# Fitting an antibody to a Butyrivibrio HxsD-like protein

The surface this antibody Fv covers on its target, an HxsD-like protein from an unclassified Butyrivibrio, is mostly helical, with nonpolar and aromatic patches among charged side chains. All structures and outcomes here come from computation, not experiment.

Target sequence: MNNSVALTKKFYDKSSILAAIAAYKGFANIKMDENHEYYICTVVSSKPDPQLVLKEFSNYVLGLMNL

Starting design: VH: QVQLVQSGSELKKPGASVKVSCKASGYTFTDFFIHWVRQAPGQGLEWMGWIMARSGWTTYADDFKGRFVFSLDTSVSTAYLQISSLKAEDTAVYYCARLVPPSRTGDYWGQGTLVTVSS VL: DIVMTQSPLSLPVTPGEPASISCKSSQSVELEDYGENFLAWYLQKPGQSPQLLIYWASNRASGVPDRFSGSGSGTDFTLKISRVEAEDVGVYYCKQELGLPAFGQGTKLEIK

Folding the sequences together gives this model.
Amino acid sequence: MNNSVALTKKFYDKSSILAAIAAYKGFANIKMDENHEYYICTVVSSKPDPQLVLKEFSNYVLGLMNL
Amino acid sequence: QVQLVQSGSELKKPGASVKVSCKASGYTFTDFFIHWVRQAPGQGLEWMGWIMARSGWTTYADDFKGRFVFSLDTSVSTAYLQISSLKAEDTAVYYCARLVPPSRTGDYWGQGTLVTVSS
Amino acid sequence: DIVMTQSPLSLPVTPGEPASISCKSSQSVELEDYGENFLAWYLQKPGQSPQLLIYWASNRASGVPDRFSGSGSGTDFTLKISRVEAEDVGVYYCKQELGLPAFGQGTKLEIK
């Protein structure tokens, strides 16, 4: 029931997530929390649909990691 | 190699419109934003806004809300800047760029398009 | 919105001498709770498109000589060139990248 995605620390790097959060501030406020296995990214507020934002955000993070 | 190639210079009269193109190659166009940046003659760089190449979502800087419109044709990996109701103060070089925010590596700029508006 | 202020706006330098450029933001460019400073430096050489020098306040972009260094945090940032060379002539811009980007006014570096 939340607008969140869990990104496994095994594959995702923190710096790419932070870069994406900063970039997406034009569309959404996204907060990152973490536990020992995951980065948990939550859309706190957004102009577009939060679920669509999470999909676009996740794709953007992967794009950054592939640079 | 990543390249952004812009359309050629334009000479326009006040009140006309112009559409600058920015063709991208060498990367997955839909993965990143295209930024637009203005530089008036002898002046500094002004960030105009961006468009997300997959979704078409746009954000405009406050000074560029109105007569400035970003658009895309993803079938040819091309971004566009349209400026309507041209004014003399719109005379500038307009750059497109793939700026990976934050600007880590992989920043690529087009060569710039001079738009001259004279009465 | 965040306003970026550079000083000096004009910087004549003798070749071989150091140069220093200041950039101040009207608000912190640190991403809340995460510690990263979203501040970049660019050089625009005469007749060219801008090129990235420094990202995240202090990291040199690929291919940038180590005579360029960036420092600072929060609202105050500095670009230093340890020994200016003729090829360093151009206009230097800071840019904040936290949310909606904004450029400083530019600092024109010239050989005197």

Numbering is sequential along each chain. Binder residues are marked VH or VL, and unmarked residues belong to the target. Each mutant is built from and compared with the incumbent, the best design so far.

## VH Trp57Tyr and VL Glu97Gly

Should this mutant bind worse than the starting design?

Prediction: No, about the same. In CDR-H2, the smaller ring keeps Phe27 and Pro48 but loses Leu52, Val53 and Glu56. New packing by VH Met52 may compensate. VL position 97, in CDR-L3, only grazes the target either way. The starting design stays.

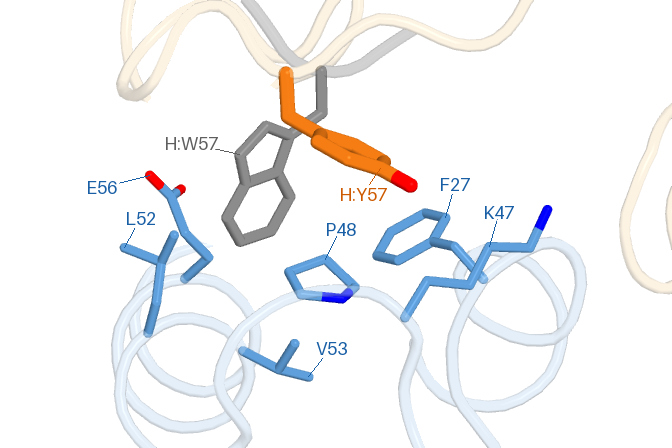
VH Trp57Tyr near Phe27, Pro48 and Leu52, with the old side chain gray, the new orange and target residues blue. Dashes in these pictures mark polar contacts in a single prediction; the text counts only contacts that most of the models share.

## VH Arg98Val and VL Gly99Leu

Do these replacements favor or disfavor the complex?

Prediction: They disfavor it. VH Arg98, in CDR-H3, only brushes Leu67, but VL Gly99, in CDR-L3, makes a backbone hydrogen bond with Ala22. Leucine trades that for packing on Lys25, and neighboring VL Leu98 loses its contacts. Glycine may let this loop approach closely, though its effect is not isolated.

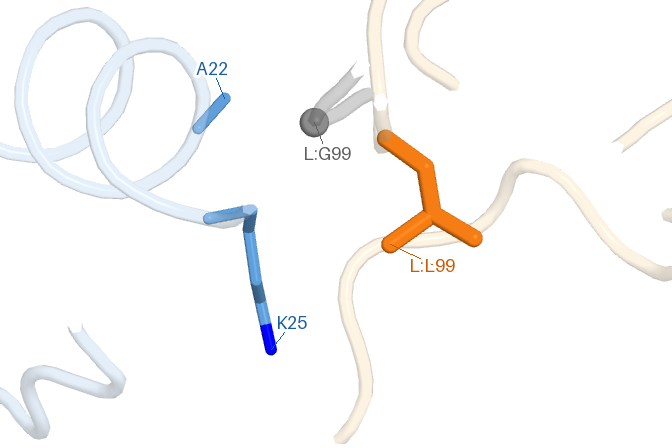
VL Gly99Leu with Ala22 and Lys25.

## VH Arg104Ser and VL Glu32Asp

Does binding survive this pair intact?

Prediction: Yes, and it improves. CDR-H3 gives up the arginine's hydrogen bond to Ser16, and neither acid in CDR-L1 makes steady contact, so the contacts do not explain the gain. Both replacements enter the incumbent.

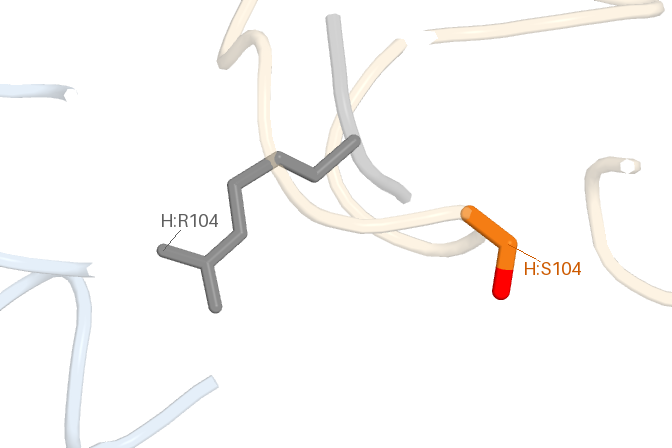
VH Arg104Ser, with the old binder laid onto the new pose and no target residue close enough to draw.

## VH Phe32Tyr

Should we expect weaker binding from this mutant?

Prediction: Yes, weaker than the incumbent. This CDR-H1 phenylalanine rests on Gly63, Leu64 and Leu67. Tyrosine adds a hydrogen bond to the Gly63 backbone but loses Leu64, while VH Pro102 leaves Ala19. The nonpolar patch apparently suits an unsubstituted ring.

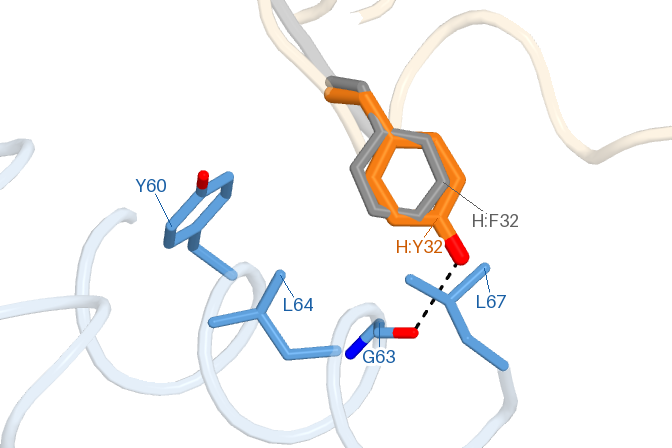
VH Phe32Tyr with Gly63, Leu64 and Leu67.

## VH Phe33Leu and VH Val100Leu

Is complex formation helped or hindered here?

Prediction: It is greatly hindered. VH Phe33, in CDR-H1, lies against the aromatic Tyr24, Phe27 and Tyr60, of which leucine keeps only Tyr60. In CDR-H3, VH position 100 retains Leu64 and Leu67. The missing ring is therefore the likelier cause.

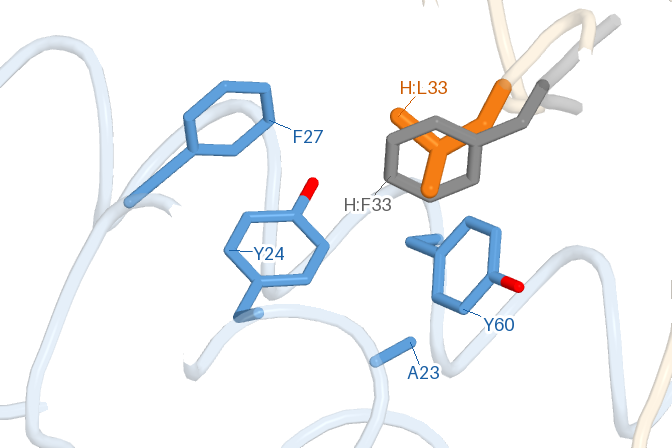
VH Phe33Leu with Tyr24, Phe27 and Tyr60.

## VH Phe33Tyr and VH Pro101Leu

Does binding withstand these replacements?

Prediction: No, it weakens sharply. Tyrosine retains Phe27 and Tyr60 but loses Tyr24. In CDR-H3, leucine skims Ala19 and Leu64 where proline had no steady contact. Either a poorly accommodated hydroxyl or the loss of proline's rigidity could be responsible.

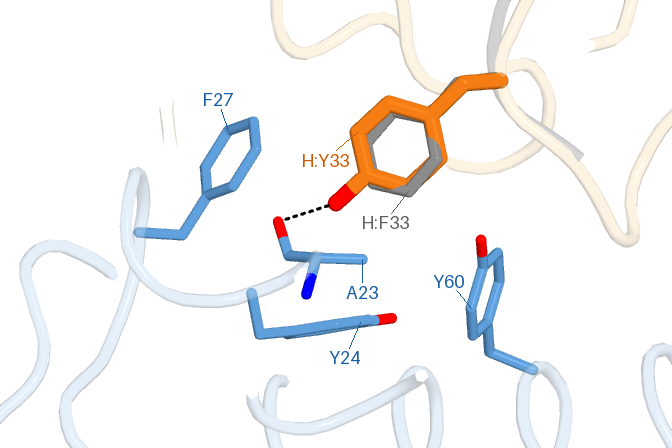
VH Phe33Tyr with Tyr24, Phe27 and Tyr60.

## VH Phe33Tyr and VH Pro101Ala

Should this combination bind worse than the incumbent?

Prediction: Yes, far worse. Tyrosine again loses Tyr24, and alanine only brushes Ala19. Leucine's bulk thus seems an unlikely explanation for the previous result, but both mutants remove the proline, so the tyrosine cannot take sole blame.

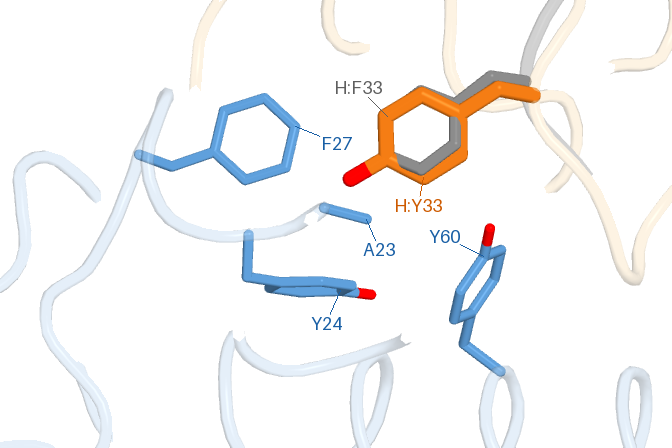
VH Phe33Tyr with Ala23, Tyr24, Phe27 and Tyr60.

## VH Pro102Leu and VH Thr105Ser

Does this CDR-H3 pair favor or disfavor the complex?

Prediction: It favors it. Leucine keeps proline's contact with Ala19 and extends to Ser15, while serine just reaches Leu67. VH Pro101 now settles on Ala19 and Ala23, and VL Phe38 gains Leu18. Fuller coverage of this helix, with its small side chains, plausibly explains the gain. Both replacements are carried forward.

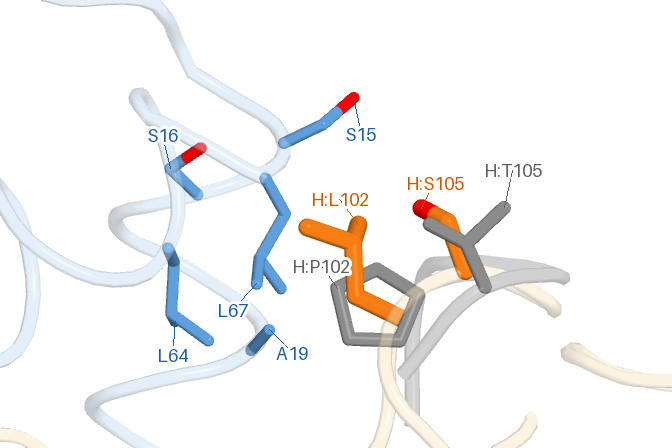
VH Pro102Leu and VH Thr105Ser with Ser15, Ala19 and Leu67.

## VH Phe33Leu and VH Arg54Lys

Does binding hold up in this mutant?

Prediction: No, it falls steeply. Leucine touches Ala23 and Phe27 but loses Tyr24 and Tyr60. In CDR-H2, lysine preserves the positive charge and the packing on Glu56. Suspicion again falls on VH position 33, although lysine may contribute.

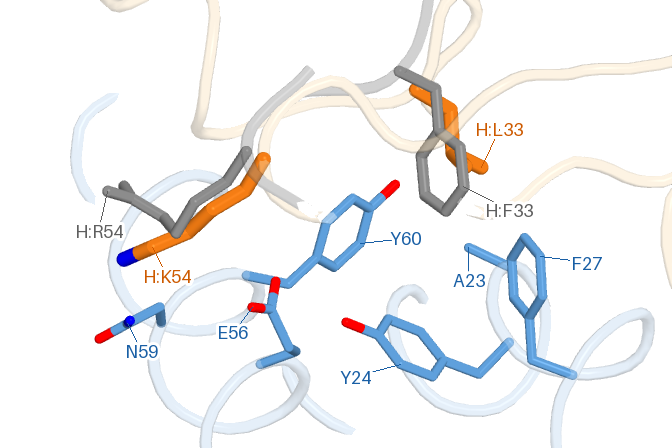
VH Phe33Leu and VH Arg54Lys with Tyr24, Phe27, Glu56 and Tyr60.

## VH Phe32His and VH Arg54Glu

Would we expect this mutant to bind less well?

Prediction: Yes, less well than the incumbent. The more polar histidine keeps Gly63 but loses Leu64 and Leu67, and glutamate puts a negative charge beside Glu56. Lost nonpolar packing and repulsion could both matter.

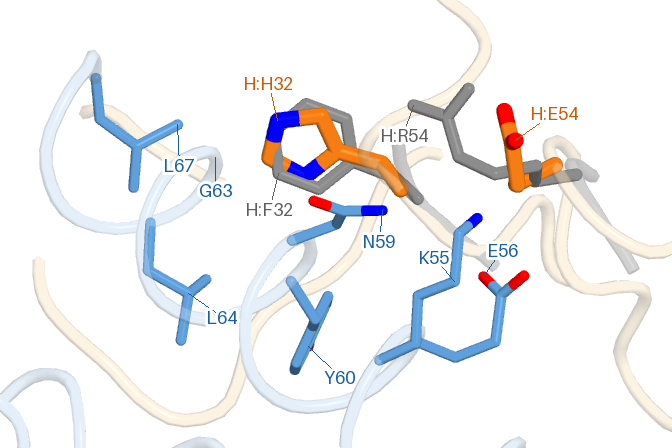
VH Phe32His and VH Arg54Glu with Glu56, Gly63, Leu64 and Leu67.

## VL Leu100Lys

Is the complex favored or disfavored by this replacement?

Prediction: Favored. This CDR-L3 position is peripheral: leucine grazes Gly26, and lysine grazes Lys25. Elsewhere, VH Met52 gains Tyr24, and VH Phe33 exchanges Phe27 for Ala23. The benefit may be indirect, since lysine's own contact does not account for it. This mutant becomes the incumbent.

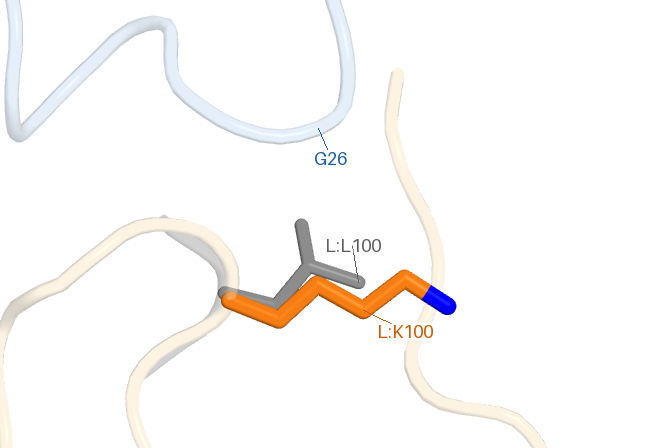
VL Leu100Lys with Gly26.

## VH Arg54Gly and VL Asp32Glu

Does binding come through these replacements intact?

Prediction: No, it weakens. In the current incumbent, VH Arg54 forms a salt bridge with Glu56, and VL Asp32 forms one with Lys25. Both disappear, even though glutamate keeps the negative charge. Either loss could contribute.

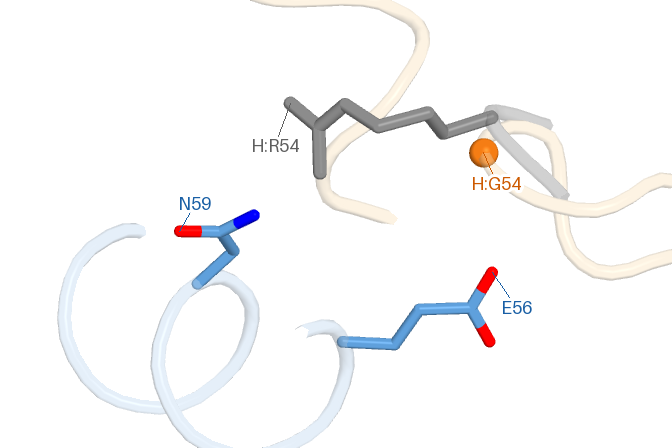
VH Arg54Gly with Glu56 and Asn59.

## VH Met52Ile and VH Ser105Gly

Should this pair bind worse than the incumbent?

Prediction: No, about equally. In CDR-H2, isoleucine keeps Tyr24 but loses Phe27, while glycine, like serine, only skims Leu67. Both positions seem to allow some latitude, and the incumbent stands.

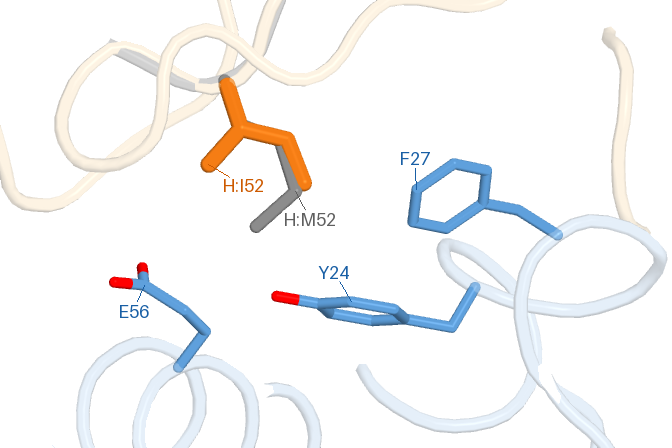
VH Met52Ile with Tyr24, Phe27 and Glu56.

## VH Arg54Tyr

Does this replacement encourage or discourage complex formation?

Prediction: It discourages it. Tyrosine packs on Leu52, Lys55 and Glu56 and hydrogen-bonds to Lys55, but cannot form arginine's salt bridge. VH Ser55 and VH Trp57 also stop packing on Glu56. Wider contact apparently fails to repay these losses.

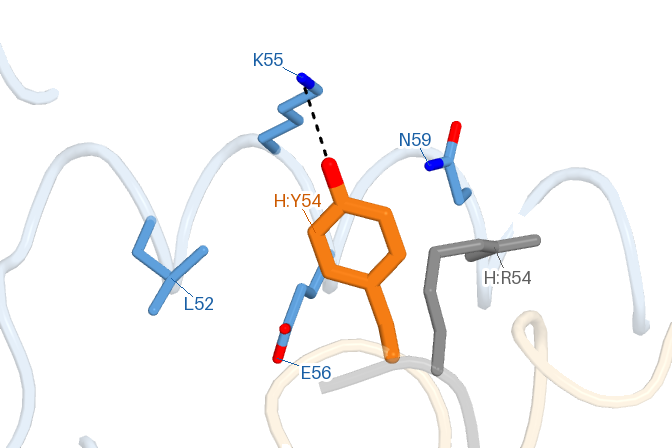
VH Arg54Tyr with Leu52, Lys55 and Glu56.

## VH Arg54Asp

Is binding preserved with aspartate here?

Prediction: No, it weakens. Aspartate still touches Glu56, but like charges now meet where the salt bridge was. Together with the tyrosine result, this suggests that arginine's charge pairing matters.

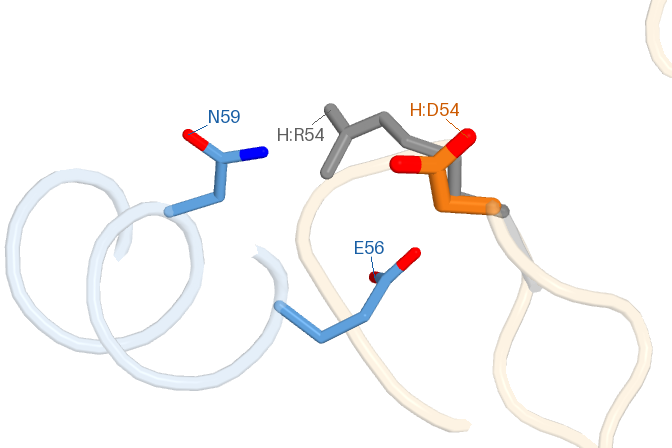
VH Arg54Asp with Glu56 and Asn59.

## VL Tyr34Met and VL Phe38Gly

Should this CDR-L1 mutant bind more weakly?

Prediction: Yes, more weakly than the incumbent. Methionine keeps Leu18 but loses tyrosine's packing on Met32 and its hydrogen bond to that residue's backbone. Glycine gives up phenylalanine's hold on Leu18, Ala19 and Ala22. Both rings probably help, but their shares cannot be separated.

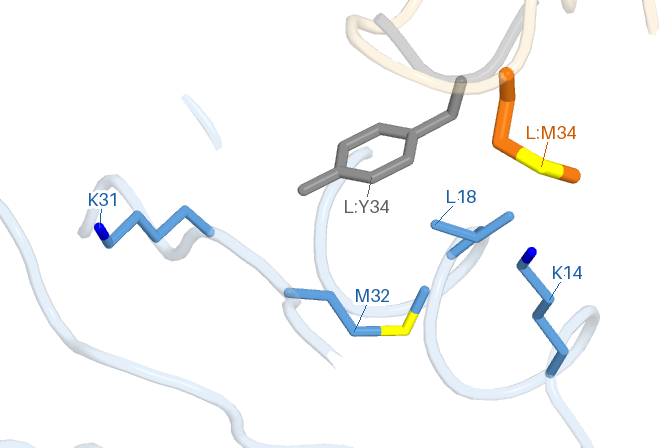
VL Tyr34Met with Leu18 and Met32.

## What this target wants

The best design is the VL Leu100Lys mutant, which also carries VH Pro102Leu, VH Arg104Ser, VH Thr105Ser and VL Glu32Asp. Its modelled interface is confident, and it is predicted to bind far better than the starting design.

Final design: VH: QVQLVQSGSELKKPGASVKVSCKASGYTFTDFFIHWVRQAPGQGLEWMGWIMARSGWTTYADDFKGRFVFSLDTSVSTAYLQISSLKAEDTAVYYCARLVPLSSSGDYWGQGTLVTVSS VL: DIVMTQSPLSLPVTPGEPASISCKSSQSVELDDYGENFLAWYLQKPGQSPQLLIYWASNRASGVPDRFSGSGSGTDFTLKISRVEAEDVGVYYCKQELGKPAFGQGTKLEIK

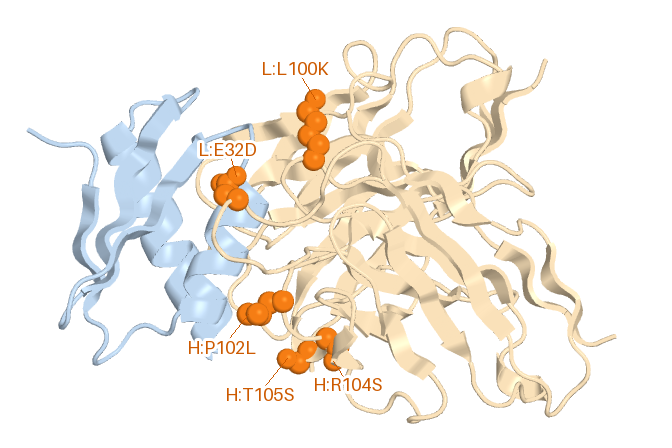
The final complex, with the target pale blue, the binder pale orange and side chains that differ from the start as orange spheres.

The predictions favor phenylalanine at VH position 32, against Gly63 and Leu67, and at VH position 33, against Ala23, Tyr24 and Tyr60. Every mutant altering VH Phe33 fares far worse, though each carries a second replacement. Along the helix from Ser15 to Ala23, they favor nonpolar coverage by VH Pro101, VH Leu102 and VL Phe38, with VL Tyr34 reaching Met32 and VL Gly99 bonding to the Ala22 backbone.

Among charged residues, they favor VH Arg54 opposite Glu56 and, less certainly, VL Asp32 opposite Lys25. Lysine is preferred to leucine at peripheral VL position 100, while VH positions 52, 57 and 105 appear more tolerant.

They argue against polar rings at VH positions 32 and 33, an acid facing Glu56, and stripping the aromatics from CDR-L1. An added hydrogen bond is no guarantee of better predicted binding when it costs existing packing or a salt bridge.